Interviewer: What is the target, and where does the binder sit on it?

Designer: It is a Streptosporangiales protein containing a restriction system Mrr-like N-terminal domain. The binder, an 83-residue miniprotein, lies across a patch of helices and neighbouring loops. All structures and outcomes here are computed predictions, with nothing measured in a lab.

Interviewer: The target's sequence is: MSFAEHIAPIFRAAMEILRDEERPLKPAEVRDAVEARVTIAPEHEAPNAHGQIRWHSQLGFRTGEAASIGWMTKRNGWAITETGIQALEDFPGDELYRALGREYVDGV

The starting binder, our first template, is: MKEVLEKILSLVKEYYNEEKAKGKKVTYEVVESLEKRIEKIEVEAGLTSEIKDIWNEIDRIADDAPDGMAFLEQVIKYLESKL

Here is the predicted structure of the unmutated complex.
Amino acid sequence: MSFAEHIAPIFRAAMEILRDEERPLKPAEVRDAVEARVTIAPEHEAPNAHGQIRWHSQLGFRTGEAASIGWMTKRNGWAITETGIQALEDFPGDELYRALGREYVDGV
Amino acid sequence: MKEVLEKILSLVKEYYNEEKAKGKKVTYEVVESLEKRIEKIEVEAGLTSEIKDIWNEIDRIADDAPDGMAFLEQVIKYLESKL
């Protein structure tokens, strides 16, 4: 199973967590909540040679992409926008992650 | 260690300048390409606990960056501060 297939539900869970909160969350708070809700394969939890946990780093980048297209903001923590909430409704399941990639590339 | 960081910084600047000249958003494929090349430098030099600490800060930068260009800019600034 590719790493991209693992990150799709992680990214969706992160956005759903932010939708359910009325306030920005610290990145660590979001990661903790995702870990409680999503099964993450051991190879994605093991630190790489740099000491980085792959899904942590990947989520950091994907939330940056989301911020770039207006689904999130990263001022004083991670927060979802009205556009991000609409994306959760428009793109079910793993389609959210595919839409993120498409919108980020097309919006350049 | 300093030599390793200088090589990494030079490479990140190369990627930053190329992507800035294109005027397009930094994609994950670009970041993956950069990471692959950095890994090669680190393997040749050997990994240290100091390199691990630097990568922890780079992860924090990724958490806060609002896009890929901002990420590269902040990584460059951080690496320069270590040199």

The first candidate carries the swap D63N. What does that residue do?

Designer: Binder Asp63, in helix 3, forms a salt bridge with target Arg31, rests against Pro27 and Trp78, and has backbone hydrogen bonds with Lys74 and Trp78. The candidate scores far below the template. It cannot be placed on the target with confidence, so its contacts are unknown. Asparagine has a similar shape but no charge, which suggests that the salt bridge matters.

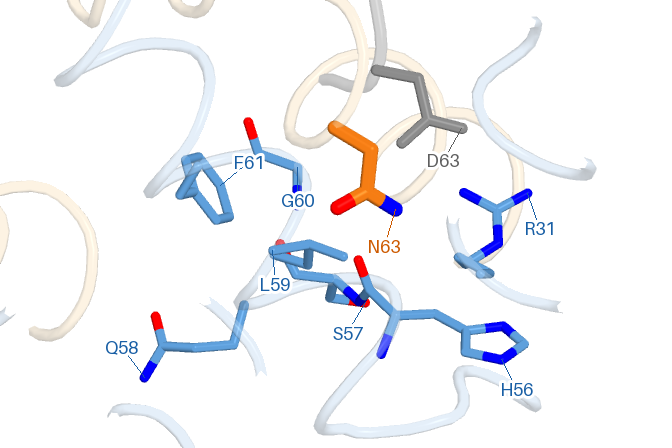
D63N is overlaid on the template's pose, with the old side chain gray, the new one orange, and target residues including Arg31, Ser57 and Phe61 blue. The close-ups each come from a single predicted structure, whose polar contacts are dashed; a bond that most other predictions lack is treated as absent in the text.

Interviewer: What about D67S?

Designer: Binder Asp67, in the loop before helix 4, only grazes target Gly64 and Ser68. This candidate is superior by the score and becomes the template. Serine brushes the same residues and target Tyr104. Nearby, binder Pro66 gains a backbone hydrogen bond with target Ser68, and binder Lys25 bonds to the backbone of target Tyr104 and Gly107. A small, neutral residue may let the loop settle more snugly.

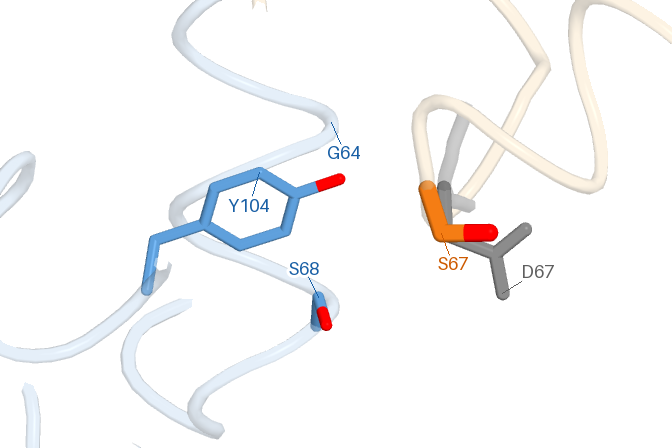
D67S is shown with target Gly64, Ser68 and Tyr104.

Interviewer: How does A62K fare?

Designer: Binder Ala62, in helix 3, offers just a backbone hydrogen bond to target Lys74. The swap is predicted to improve binding and is carried forward. Lysine keeps that bond, lies along target Ser57, Gly60 and Phe61, and hydrogen-bonds to Ser57. Its long stem and polar tip probably use surface that alanine cannot reach.

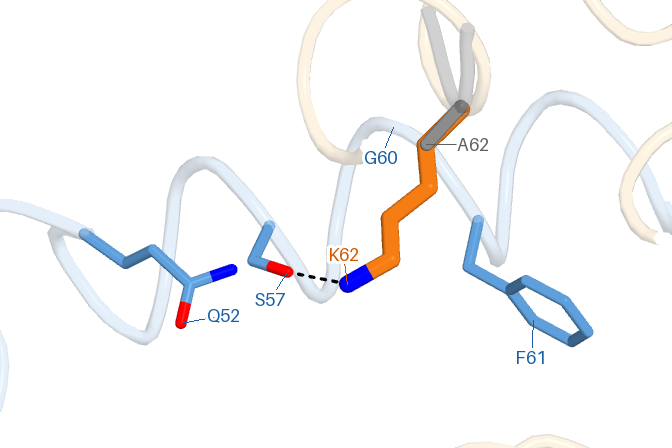
A62K is shown with target Gln52, Ser57, Gly60 and Phe61.

Interviewer: And D63S?

Designer: Binder Asp63 still pairs with target Arg31 beside Pro27 and Trp78. The candidate scores below the template. Serine preserves the backbone bonds and the Pro27 contact, but loses the salt bridge and the packing against Trp78. As with asparagine, the missing negative charge is a likely cause.

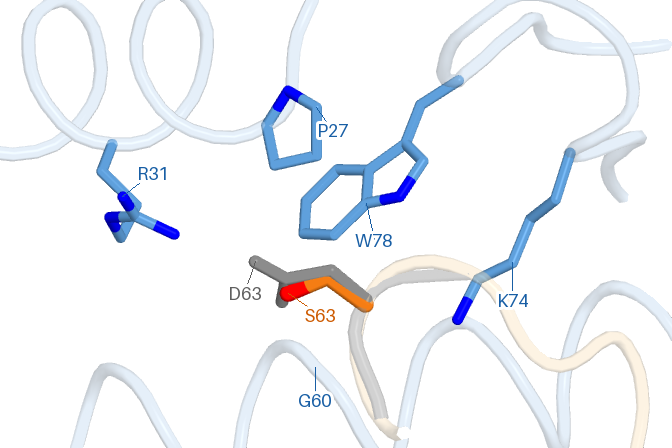
D63S appears beside target Pro27, Arg31, Lys74 and Trp78.

Interviewer: What happens with D59E?

Designer: Binder Asp59, in helix 3, leans on target Gln52 and hydrogen-bonds to both it and Ser57. Glutamate scores above aspartate, giving a new template. It keeps the Ser57 bond and still touches Gln52, though without a hydrogen bond there. The contacts don't explain the gain, but the extra length may place the acid more comfortably.

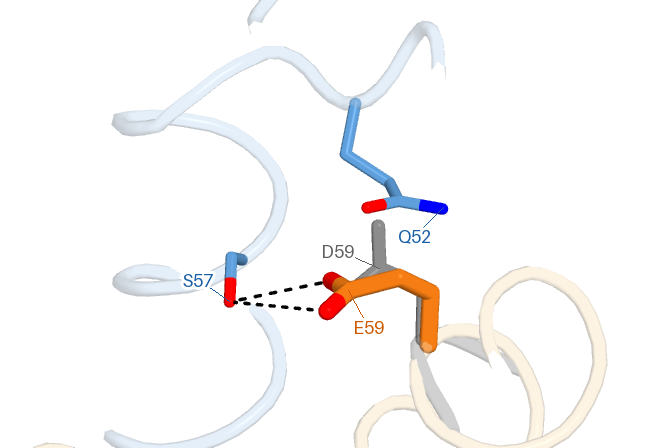
D59E is shown with target Gln52 and Ser57.

Interviewer: What does E59F do at that position?

Designer: It replaces binder Glu59, which touches target Gln52 and bonds to Ser57. The result is inferior by the score, so glutamate stays. The ring meets target Gln52, His56 and Ser57 but cannot supply the hydrogen bond. Hydrophobic contact seems a poor substitute on this polar patch.

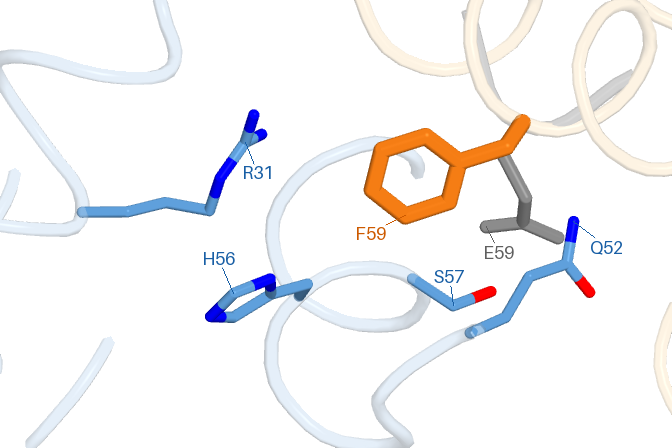
E59F appears with target Arg31, Gln52, His56 and Ser57.

Interviewer: How about K25R?

Designer: Binder Lys25, in the loop before helix 2, lies against target Tyr104 and bonds to the backbone of Tyr104 and Gly107. This swap is predicted to impair binding and is dropped. Arginine retains the Tyr104 contacts, but bonds to the backbone of target Glu103 in place of Gly107. Since the charge is unchanged, the geometry of lysine's compact tip may be what suits this spot.

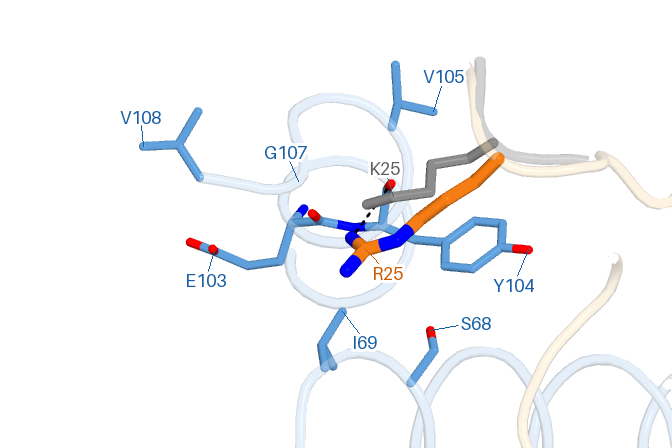
K25R is shown among target residues including Glu103, Tyr104, Gly107 and Val108.

Interviewer: And its neighbour, with V26L?

Designer: Binder Val26 has a backbone hydrogen bond to target Tyr104. The candidate is far inferior by the score, and valine remains. Leucine keeps the bond and reaches target Phe61, while binder Glu42 gains packing against target His50. Those added contacts don't account for the drop. Perhaps valine's shorter side chain, branched near the backbone, better supports the loop's shape.

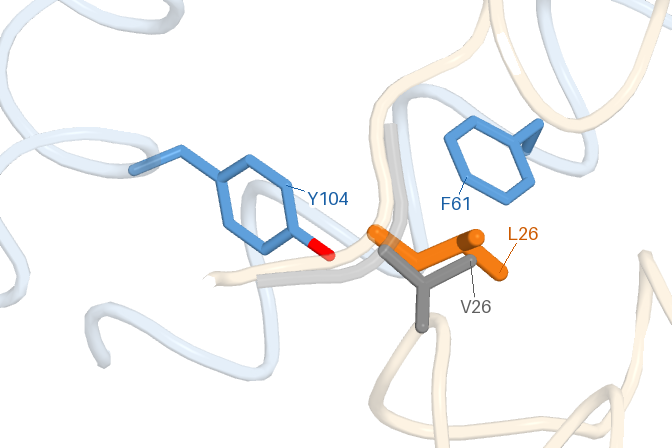
V26L is drawn with target Phe61 and Tyr104.

Interviewer: What comes of G68V?

Designer: Binder Gly68, at the start of helix 4, also bonds through its backbone to target Tyr104. Valine here scores far below the template. It presses against target Phe61, Glu65 and Tyr104, but that backbone bond disappears, as does binder Lys25's bond to Tyr104. New contacts from binder Tyr28 to target Phe3 and Gln58, and from binder Lys62 to target Phe61, do not compensate. The added bulk probably nudges the binder out of position.

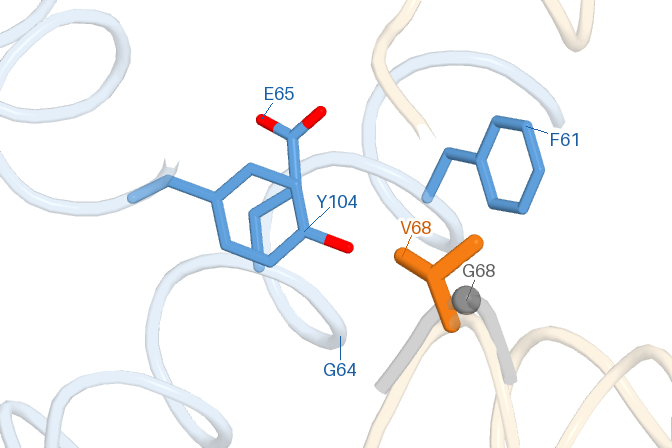
G68V is shown with target Phe61, Gly64, Glu65 and Tyr104.

Interviewer: Where does E59Q land?

Designer: It removes the charge from binder Glu59, next to target Gln52 and Ser57, while keeping the length. It scores below the template. Glutamine touches Gln52 but loses the Ser57 bond. Binder Trp55 also loses its bond to target His50, and binder Lys62 its packing against Ser57, although binder Glu39 picks up target Asn48 and Ala49. The acid may help organize this whole polar cluster.

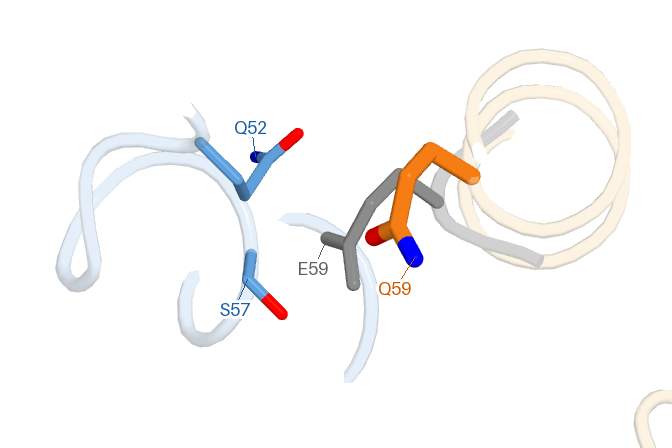
E59Q appears beside target Gln52 and Ser57.

Interviewer: What about S67T?

Designer: Binder Ser67 makes only light contact with target Gly64, Ser68 and Tyr104. Threonine is inferior by the score, so serine is kept. The new residue sits more firmly against Ser68. Since serine also outscores aspartate, this loop may have room only for a very small side chain.

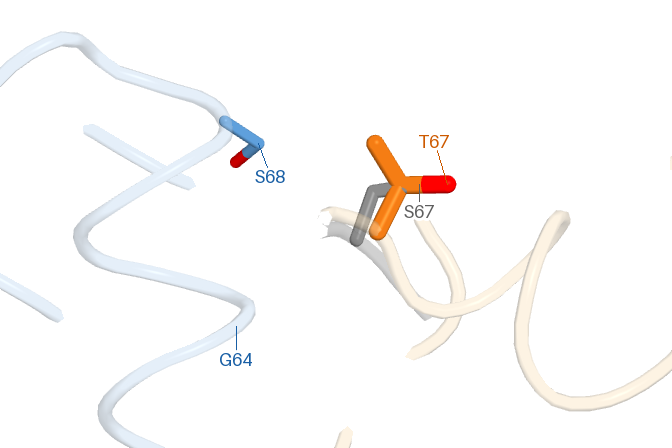
S67T is drawn with target Gly64 and Ser68.

Interviewer: How does K62H turn out?

Designer: In the current template, binder Lys62 runs along target Ser57 and Gly60 and hydrogen-bonds to Ser57. The swap is predicted to impair binding greatly, and lysine stays. Histidine holds the backbone bond to target Lys74 and touches Phe61, but gives up Ser57 and Gly60. A short, rigid ring probably cannot follow lysine's path along the helix.

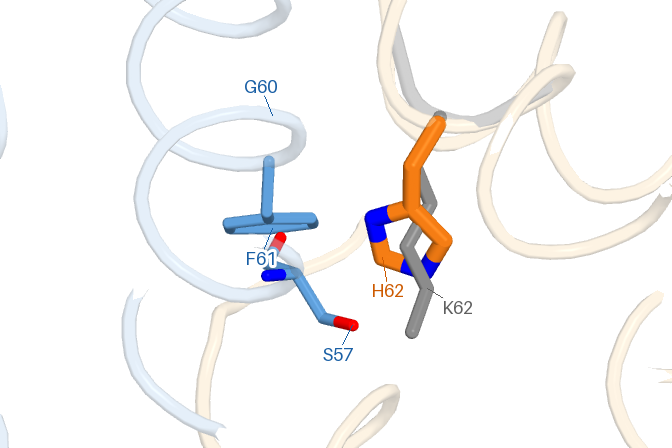
K62H is shown with target Ser57, Gly60 and Phe61.

Interviewer: And E42V?

Designer: Binder Glu42, in helix 2, hydrogen-bonds to target His50. The candidate scores about level with the template, which stays as it is. Valine makes no lasting contact with the target, and binder Lys62 loses its packing against target Ser57. The Glu42 bond appears dispensable, perhaps because binder Trp55 also engages His50.

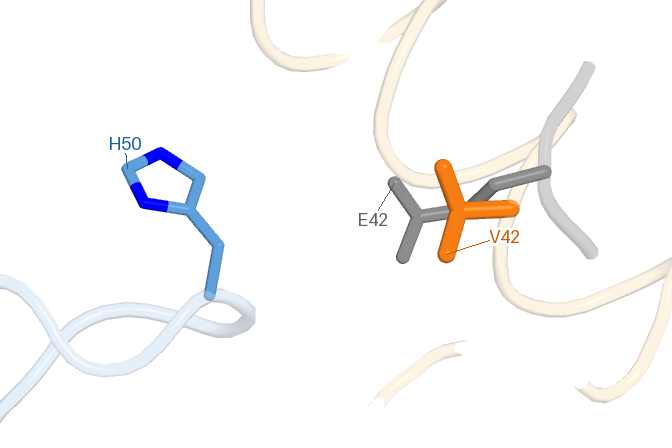
E42V appears with target His50.

Interviewer: What does Y28K do?

Designer: Binder Tyr28, in helix 2, nestles against target Gln58, Phe61 and Arg62. By the score, lysine is far inferior and is not kept. It trades that packing for a hydrogen bond to target Tyr97. The bonds from binder Lys25 to target Gly107 and from binder Gly68 to target Tyr104 also vanish. The broad aromatic ring likely steadies the pose that those bonds depend on.

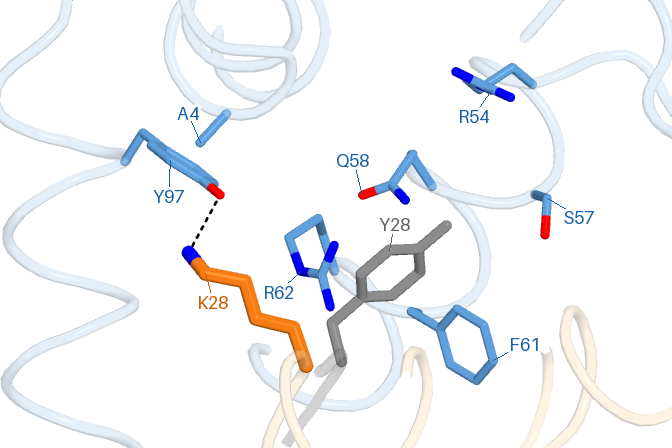
Y28K is shown among target residues including Gln58, Phe61, Arg62 and Tyr97.

Interviewer: How about E59M?

Designer: Binder Glu59, the partner of target Gln52 and Ser57, becomes a flexible, nonpolar residue. The candidate scores far below the template. Methionine touches Gln52 without bonding to Ser57, and binder Glu39, Trp55 and Lys62 change contacts as they do with glutamine. Binder Lys25 also loses its bond to target Gly107. This wider disturbance may explain the larger penalty.

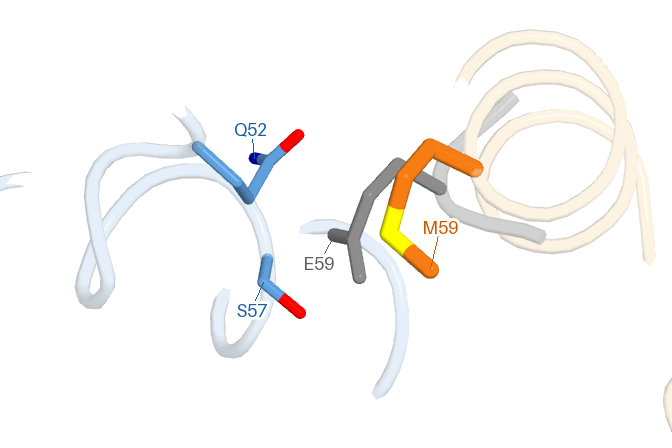
E59M is drawn with target Gln52 and Ser57.

Interviewer: What happens with T27A?

Designer: Binder Thr27, just before helix 2, only skims target Phe61. Alanine is predicted to impair binding, so threonine remains. The faint Phe61 contact persists, leaving no explanation at the interface. Threonine often caps the start of a helix, so its role could lie within the binder.

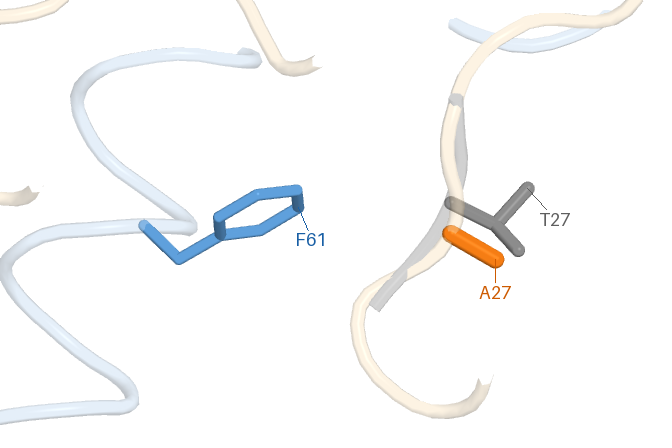
T27A is shown with target Phe61.

Interviewer: Which design is best overall?

Designer: The template carrying D67S, A62K and D59E. It scores far above the starting binder, and its interface is predicted with confidence.

Its sequence is: MKEVLEKILSLVKEYYNEEKAKGKKVTYEVVESLEKRIEKIEVEAGLTSEIKDIWNEIERIKDDAPSGMAFLEQVIKYLESKL

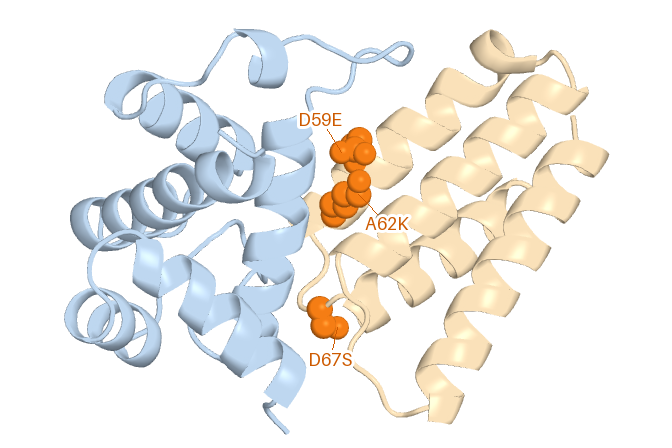
The whole final complex shows the target in pale blue and the binder in pale orange, with the side chains from D59E, A62K and D67S as orange spheres.

Interviewer: So what does this target want from a binder?

Designer: Along binder helix 3, the predictions favor charged side chains of suitable reach: Asp63 opposite target Arg31, and Glu59 and Lys62 both bonding to target Ser57. In helix 2, they favor aromatic Tyr28 against target Gln58, Phe61 and Arg62. Binder Val31, Glu32 and Trp55 also meet the target, at Phe61, Arg54 and His50 respectively, but no swap tests them.

Around target Tyr104, the predictions favor a close backbone fit, with binder Lys25 bonding to the target's main chain, Val26 and Thr27 left in place, and small Ser67 and Gly68 alongside. Binder position 42 appears more tolerant.

They disfavor removing the charge at binder positions 59, 62 or 63, exchanging the ring at 28 for lysine, and adding bulk at 25, 26, 67 or 68. Extra contact alone is a poor guide, since several larger side chains touch more of the target while predicted binding weakens.